# Substitutions at an antibody interface with GTP-dependent dephospho-CoA kinase

The target is GTP-dependent dephospho-CoA kinase from Pyrobaculum arsenaticum. Its site consists mostly of loops and helices, mixing nonpolar patches with charged side chains. No binding measurements were made; all structures and effects described here are computed predictions.

Target sequence: MTCYKLSRRRDLFAFPYPLTVWRDPPRSVEVVRDFVESYDIRHIYTVGDVVTRNFLEYGLAPTSVAVDEKTRRGIKVEGLGLYKRVIRVNNPPGYITEEAWAAVEEAVEGGVLIKVDGEEDMLSLAFIKLAPPRSVVAYGHYLGALVAIPVDWYRDSILRLFNYLEQCQQKA

Starting antibody Fv: VH: EVQLLESGGDLVQPGGSLRLSCAASGFTFSSYAMSWVRQAPGKGLEWVSAISGSGGKTYYADSVKGRFTISRDNSQNTLYLQMNSLRVEDTAVYICAKDWMFYFGYFDYWGQGTLVTVSS VL: DIQMTQSPSSLSASVGDRVTITCRASQGILSWLAWFQQKPGKAPKSLIYAASKLDDKVPTQFSGSGSGTDFTLTISSLQPEDFATYYCQQYKNYPSTFGGGTKVEIK

Modelled complex:
């Protein structure tokens, strides 16, 4: 997969796509658990330190996770030892780099912790594109909600966001 | 260390009932799916049943559907298998298996098993 | 249901030999395949997940390959502790299913 960078229509990337849960944890995680059990979801991917911590803490262990290596907000994510494969990537804000794509390609098979130097936010789009059927991709909304995307229902709609990205070239 | 300790295996007559238990320790029990896998004497492995971390979703092999009930008590860290209408072909070592994840399907830990013998 | 066909059903080998075991799925399972080792009277031990990824504590003589329908477990140099029965398992769909097993015996 090639490098992409966010170009325009940032408002569409902030839209609270279904399923958006306006509850504090653990209630937010409980709603996702009920959904994944009711709809036979097999794989859960979390992007972001807060969502990953909440899922691990409240008993919904994700298949693979992506977190910021720099925990500058003082957030501790315990339980990351679950993941037997750790991949470190550089991913500038607003980008999906080639190494981020490669990491996500491996992570959708399970058991991977992606440690991002930069921002992990755009990796949610990579997960939504590459996740197998019966997957949920979960990330935090900037207003404090939990977004949990069931890819079987919303992948195609959300992948239209790629129309607002530009291809970039990364030096080898 | 993850430990899975099965109990409740016994000799029982055809048509009888038996309840198996698996005591779990060393991990947050409610976070992971659990399975029962069985192995008849001298035979291969056969998956029997699975249950989600919360207990809200259950799955069964066709050979046991309607006769066996998987359940869990997350406050006691215990997995159960209620076996009714037992048949001679249910004779096996029954093994408790921990899913690596919520329900990924790969088992990272296995118990030693408990023997169930069904004969007249 | 996805049927798993494992071959050979048994083999004899000497310490140091390269051993290859195959597993074939009746329909595509992507890479959702695991390998387990079992010694007599013991619980199965997990070796490989996702067709090719070694579990923790698994010695490096074990490797897995394949995707789709055809999968291989390789023991690059058989050690005395590797005489056991090996099983593949698909975990793409319930009911999860196992191969019939391959018994690796000392020659």
């Amino acid at each position: 997969m090639t490098c992409y960078k966010l170009s325009r229509r940032r408002d569409l990337f902030a839209f609270p796509y279904p399923l958006t849960v306006w509850r504090d944890p653990p209630r937010s995680v409980e709603v996702v658990r009920d959904f994944v059990e009711s709809y036979d979801i097999r794989h859960i991917y979390t992007v972001g330190d807060v969502v990953t911590r909440n899922f691990l803490e409240y008993g919904l262990a994700p298949t693979s996770v992506a977190v910021d290596e720099k925990t500058r907000r003082g957030i501790k994510v315990e339980g990351l030892g679950l993941y037997k494969r750790v991949i470190r990537v550089n991913n500038p804000p607003g980008y999906i780099t080639e190494e981020a794509w490669a990491a996500v390609e491996e992570a959708v098979e399970g058991g991977v912790l992606i440690k991002v130097d930069g921002e992990e936010d755009m990796l949610s789009l990579a997960f939504i594109k590459l996740a197998p059927p019966r997957s949920v991709v979960a990330y935090g909304h900037y207003l404090g909600a939990l977004v949990a995307i069931p890819v079987d229902w919303y992948r195609d709609s959300i992948l239209r966001l790629f129309n607002y990205l530009e291809q970039c070239q990364q030096k080898a | 260390e993850v430990q899975l300790l099965e109990s409740g295996g016994d000799l029982v007559q055809p048509g009888g009932s038996l309840r198996l238990s698996c005591a779990a320790s060393g991990f947050t029990f409610s976070s992971y799916a659990m399975s029962w896998v069985r192995q008849a004497p001298g035979k291969g492995l056969e998956w029997v049943s699975a249950i989600s971390g919360s207990g809200g979703k259950t799955y069964y092999a066709d050979s046991v559907k309607g006769r066996f009930t998987i359940s869990r008590d997350n406050s006691q860290n215990t997995l159960y298998l209620q076996m009714n209408s037992l048949r001679v072909e249910d004779t096996a070592v029954y093994i408790c298996a921990k899913d690596w994840m919520f329900y990924f399907g790969y088992f990272d830990y296995w118990g030693q098993g408990t023997l169930v013998t069904v004969s007249s | 249901d996805i049927q798993m066909t494992q071959s050979p059903s048994s083999l004899s080998a000497s310490v140091g030999d390269r051993v290859t075991i195959t597993c074939r799925a009746s329909q595509g399972i992507l890479s959702w395949l695991a390998w387990f080792q079992q010694k007599p009277g013991k619980a199965p031990k997990s070796l490989i997940y996702a067709a090719s990824k070694l579990d923790d504590k698994v010695p490096t003589q074990f490797s897995g390959s394949g995707s789709g329908t055809d999968f291989t477990l390789t023991i690059s140099s058989l050690q005395p502790e590797d005489f056991a029965t090996y099983y593949c398992q698909q975990y793409k769909n319930y009911p999860s299913t196992f191969g019939g097993g391959t018994k690796v015996e000392i020659k």

Binder residues are marked HC (heavy chain) or LC (light chain) and numbered sequentially along each chain; unmarked residues belong to the target. Initially, HC residues 100 to 104 supply most of the packing, while the LC makes polar contacts with Arg42, Lys84, Glu109 and Arg134. Each mutant is built on the running best, at first the starting design.

## The interface rim

Modelling LC leucine 30 to valine suggests essentially unchanged binding. Neither side chain holds a steady target contact from this CDR-L1 position, so shortening it presumably costs little. The substitution is not kept.

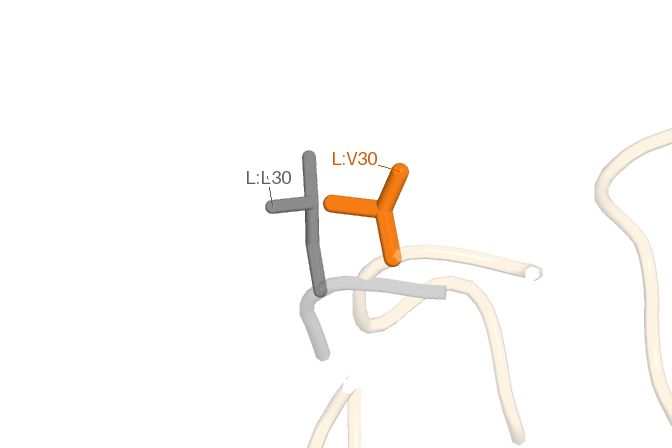
LC leucine 30 to valine, with the old side chain gray and the new one orange; target residues, blue in other close-ups, are too distant to be drawn. The close-ups each come from a single predicted structure, whose polar contacts are dashed; only those that persist from model to model count as bonds in the text.

For HC lysine 57 to methionine, the prediction is a large impairment. The lysine only grazes Glu37, although its positive charge may complement that acidic residue. The mutant cannot be placed reliably on the target, so no contacts are available to explain the loss. Lysine stays.

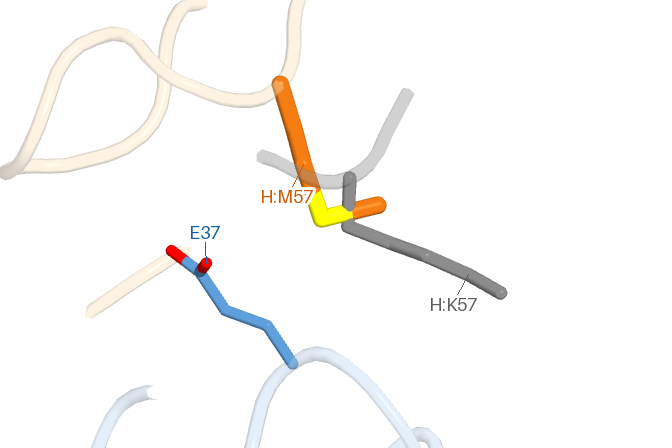
HC lysine 57 to methionine, beside Glu37.

## Light-chain loops and their charged partners

Taken together, LC leucine 30 to lysine and LC lysine 53 to tyrosine appear binding-neutral in the model. LC Lys30 finds no stable partner. In CDR-L2, LC Tyr53 trades a salt bridge with Glu109 for a hydrogen bond and packing with Arg85, possibly an even exchange. Neither substitution is retained.

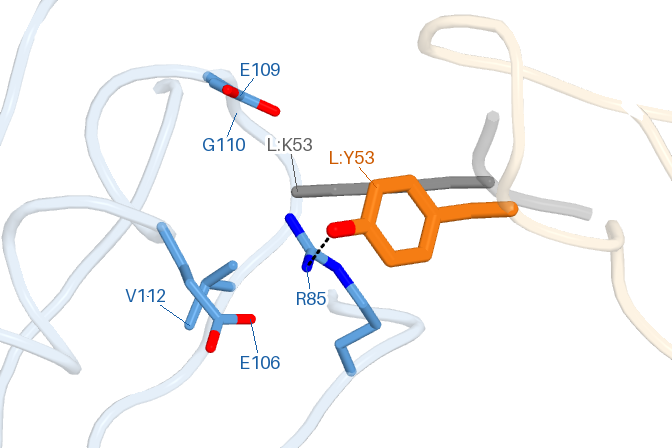
LC lysine 53 to tyrosine, with Arg85, Glu106 and Glu109.

Against the running best, LC lysine 53 to asparagine with LC asparagine 93 to threonine is predicted to lose on binding. LC Asn53 also exchanges Glu109 for Arg85. In CDR-L3, LC Thr93 gives up the hydrogen bond to Arg134 and merely brushes Arg42, and the neighboring LC Lys92 backbone releases Arg134 too. Since the switch to Arg85 is tolerated in the previous mutant, losing Arg134 is the more plausible cause. The starting design stands.

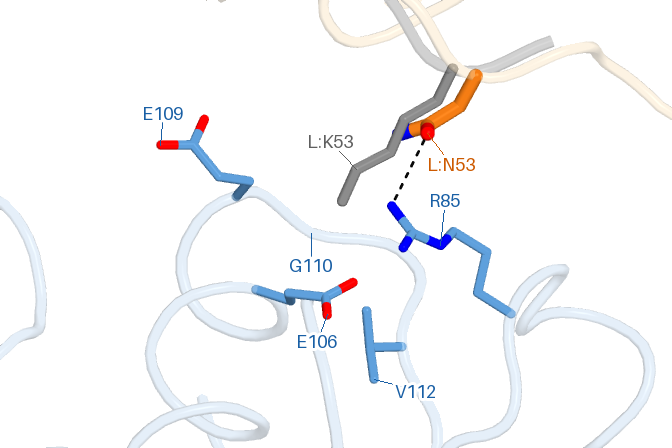
LC lysine 53 to asparagine, with Arg85, Glu106 and Glu109.

The next mutant combines LC leucine 30 to arginine and LC asparagine 93 to aspartate, and the predicted call is greatly enhanced binding. LC Arg30 only skims Val108 and Pro132. LC Asp93 replaces a neutral hydrogen bond to Arg134 with salt bridges to both Arg42 and Arg134. A carboxylate paired with these arginines probably explains the gain, though neither substitution is tested alone. Both enter the running best.

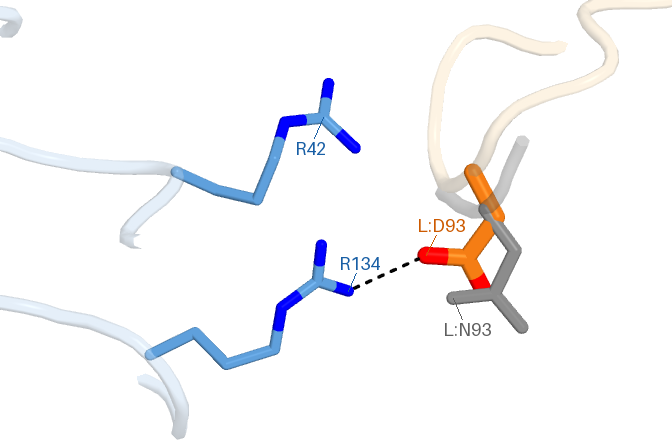
LC asparagine 93 to aspartate, with Arg42 and Arg134.

## CDR-H3 around Thr63

Modelling HC methionine 101 to tyrosine, HC tyrosine 103 to threonine and LC tyrosine 49 to glutamine suggests much poorer binding. HC Tyr101 still rests on Thr63, and adds Gly110 packing and a hydrogen bond to the Glu109 backbone. However, HC Thr103 loses Ile41 and a backbone hydrogen bond to Arg42, while framework residue LC Gln49 scarcely reaches Lys84, against which the tyrosine packs. The whole binder shifts, making the cause hard to assign, and the mutant is dropped.

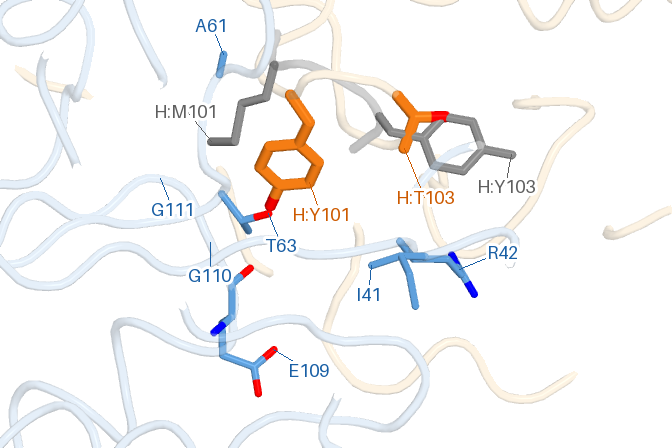
HC methionine 101 to tyrosine and HC tyrosine 103 to threonine, with Ile41, Arg42, Thr63 and Glu109.

For HC tyrosine 32 to phenylalanine, HC methionine 101 to glutamine and LC lysine 53 to arginine, a large impairment is predicted. HC Phe32 preserves packing against Ala61 and Leu82, and LC Arg53 preserves the salt bridge that lysine now makes with Glu106. HC Gln101 adds hydrogen bonds to Thr63 and the Arg42 backbone, but these may not repay the cost of removing an amide from water. Elsewhere, hydrogen bonds from HC Trp100 to the Leu82 backbone and from HC Tyr59 to Asp40 disappear. Nothing is carried forward.

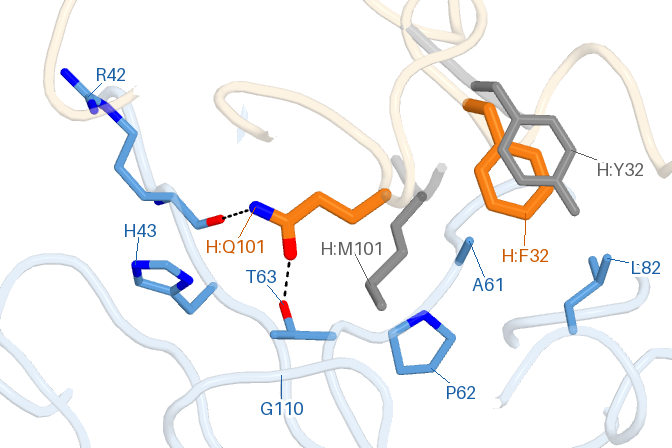
HC methionine 101 to glutamine and HC tyrosine 32 to phenylalanine, with Arg42, Ala61, Thr63 and Leu82.

As a set, HC methionine 101 to aspartate, HC phenylalanine 102 to isoleucine and LC serine 31 to asparagine appear to strongly disfavor modelled binding. HC Asp101 hydrogen-bonds to Thr63, and LC Asn31 to Glu109. HC Ile102 keeps Ile44 and Leu60 but loses Arg33, Val36, Glu37 and the main-chain hydrogen bond with Ala61. Both the reduced packing and a charge in place of nonpolar methionine could contribute. The running best is unchanged.

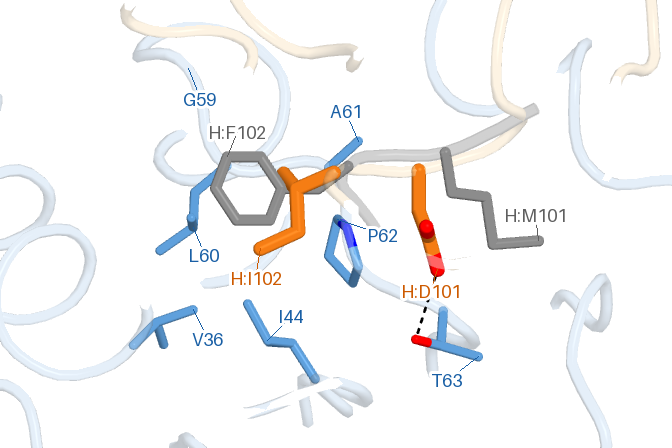
HC phenylalanine 102 to isoleucine and HC methionine 101 to aspartate, with Val36, Ile44, Leu60, Ala61 and Thr63.

Against the running best, HC methionine 101 to phenylalanine, HC phenylalanine 104 to tyrosine and LC lysine 92 to glutamate together are predicted to win on binding. Where methionine meets only Thr63, HC Phe101 also lies against Pro62, Leu82, Tyr83 and Gly111. It seems to fill this pocket without burying a polar group, unlike the earlier replacements. HC Tyr104 adds a hydrogen bond to the Glu109 backbone, and LC Glu92 keeps its backbone bond to Arg42. All three are carried forward, with their separate contributions unresolved.

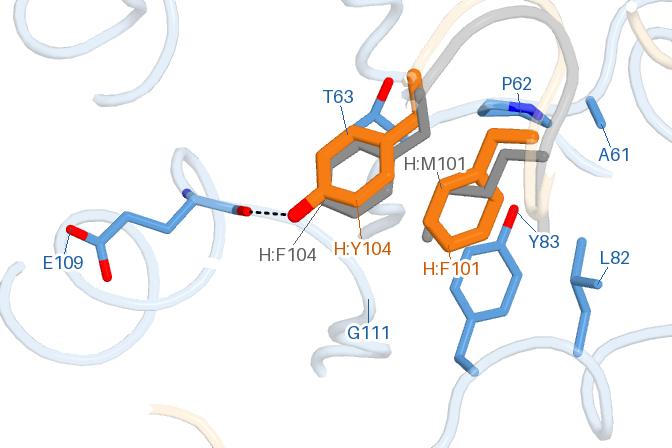
HC phenylalanine 104 to tyrosine and HC methionine 101 to phenylalanine, with Pro62, Thr63, Leu82, Tyr83 and Glu109.

## CDR-H3 at the Glu37 helix, and light-chain contacts

For HC tyrosine 103 to alanine with LC aspartate 55 to tyrosine, the predicted call is little change in binding. HC Ala103 stops packing against Arg42 but keeps the backbone hydrogen bond, which needs no particular side chain. LC Tyr55 forfeits the salt bridge to Lys84. Both original side chains seem dispensable here, but the tie leaves them in place.

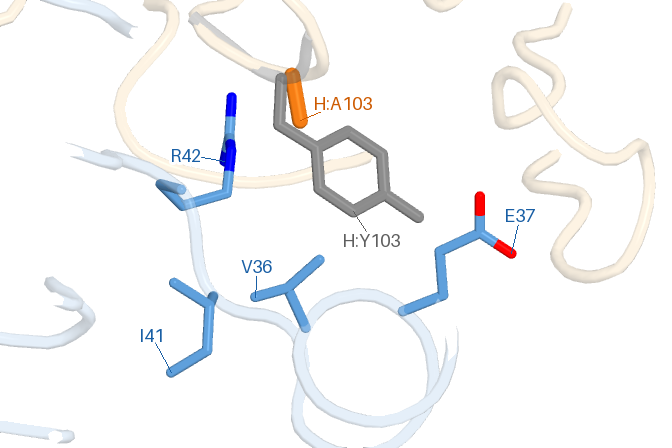
HC tyrosine 103 to alanine, with Val36, Glu37, Ile41 and Arg42.

Modelling HC phenylalanine 102 to isoleucine with LC tryptophan 32 to tyrosine suggests poorer binding. The shorter, branched isoleucine again loses the helix residues Arg33, Val36 and Glu37, along with the bond to Ala61. In CDR-L1, LC Tyr32 gains a hydrogen bond to His43 but no longer covers Glu109 and Pro132. Either loss of packing could be responsible, and the pair is rejected.

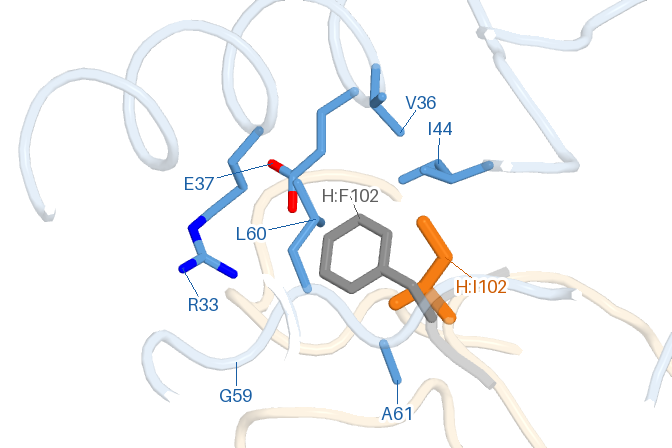
HC phenylalanine 102 to isoleucine, with Arg33, Val36, Glu37, Ile44 and Leu60.

For HC phenylalanine 102 to tyrosine with LC serine 96 to phenylalanine, the prediction is an improvement. HC Tyr102 retains Arg33, Leu60 and the bond to Ala61, exchanges Val36 and Ile44 packing for Gly59 and Ala61, and hydrogen-bonds to Glu37, a natural partner for a hydroxyl. In CDR-L3, LC Phe96 lies against Arg42, where serine has no lasting contact. Either addition may help, and both join the running best.

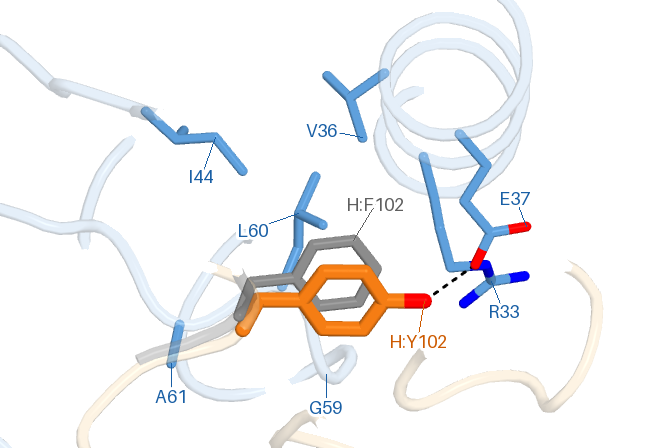
HC phenylalanine 102 to tyrosine, with Arg33, Glu37, Gly59, Leu60 and Ala61.

Taken together, HC tyrosine 102 to asparagine, LC serine 31 to valine and LC tryptophan 32 to phenylalanine appear neutral for predicted binding. HC Asn102 makes only a hydrogen bond to the Gly59 backbone. LC Val31 replaces a hydrogen bond to Glu109 with packing, and LC Phe32 keeps the tryptophan's contacts with His43, Glu109 and Pro132. New hydrogen bonds from HC Tyr59 and HC Tyr103 may compensate, but the contacts do not fully explain why losing the HC Tyr102 ring is tolerated. The mutant is not adopted.

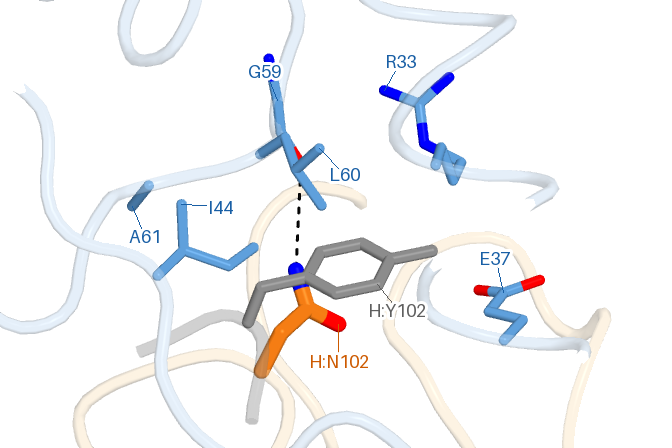
HC tyrosine 102 to asparagine, with Arg33, Glu37, Gly59 and Ala61.

Against the running best, HC tyrosine 102 to leucine with LC tryptophan 32 to tyrosine is expected to lose on binding. HC Leu102 touches only Leu60 and, unlike asparagine, offers no side-chain hydrogen bond in place of the ring. LC Tyr32 again gives up Glu109 and Pro132, so either substitution may be at fault. Neither is kept.

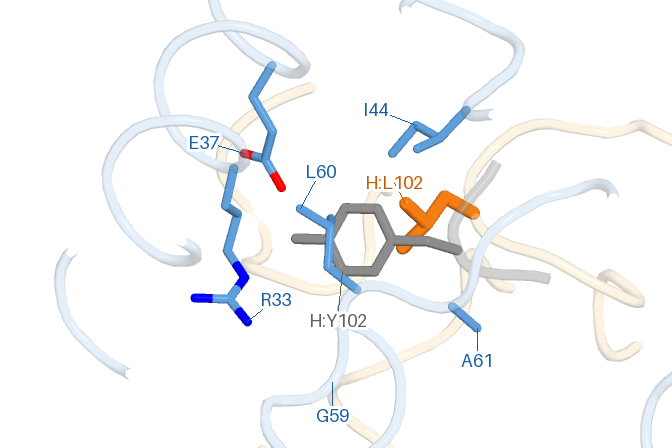
HC tyrosine 102 to leucine, with Arg33, Glu37, Leu60 and Ala61.

## The whole interface

The best design carries HC Phe101, HC Tyr102, HC Tyr104, LC Arg30, LC Glu92, LC Asp93 and LC Phe96. It is predicted to bind far better than the start, with a confidently modelled interface.

Final sequence: VH: EVQLLESGGDLVQPGGSLRLSCAASGFTFSSYAMSWVRQAPGKGLEWVSAISGSGGKTYYADSVKGRFTISRDNSQNTLYLQMNSLRVEDTAVYICAKDWFYYYGYFDYWGQGTLVTVSS VL: DIQMTQSPSSLSASVGDRVTITCRASQGIRSWLAWFQQKPGKAPKSLIYAASKLDDKVPTQFSGSGSGTDFTLTISSLQPEDFATYYCQQYEDYPFTFGGGTKVEIK

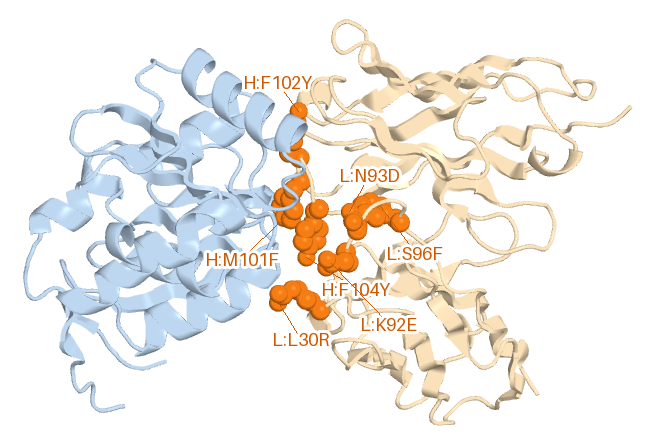
The final complex, with the target pale blue, the binder pale orange and side chains that differ from the start as orange spheres.

The predictions favor an aromatic CDR-H3 core: HC Trp100 against Leu82 and Lys84, a nonpolar ring at HC 101 beside Thr63 and Tyr83, and tyrosines at HC 102 and HC 104 that hydrogen-bond to Glu37 and the Glu109 backbone. Around it, they favor a carboxylate at LC 93, which retains its Arg134 salt bridge in the final design, a ring at LC 96 against Arg42, and tryptophan or phenylalanine at LC 32. LC 30 and LC 55 appear more permissive.

They disfavor methionine in place of HC Lys57, polar or charged side chains at HC 101, branched aliphatic ones at HC 102, tyrosine at LC 32 and threonine at LC 93. Of these liabilities, only the first is tested alone; the others are inferred from combined substitutions.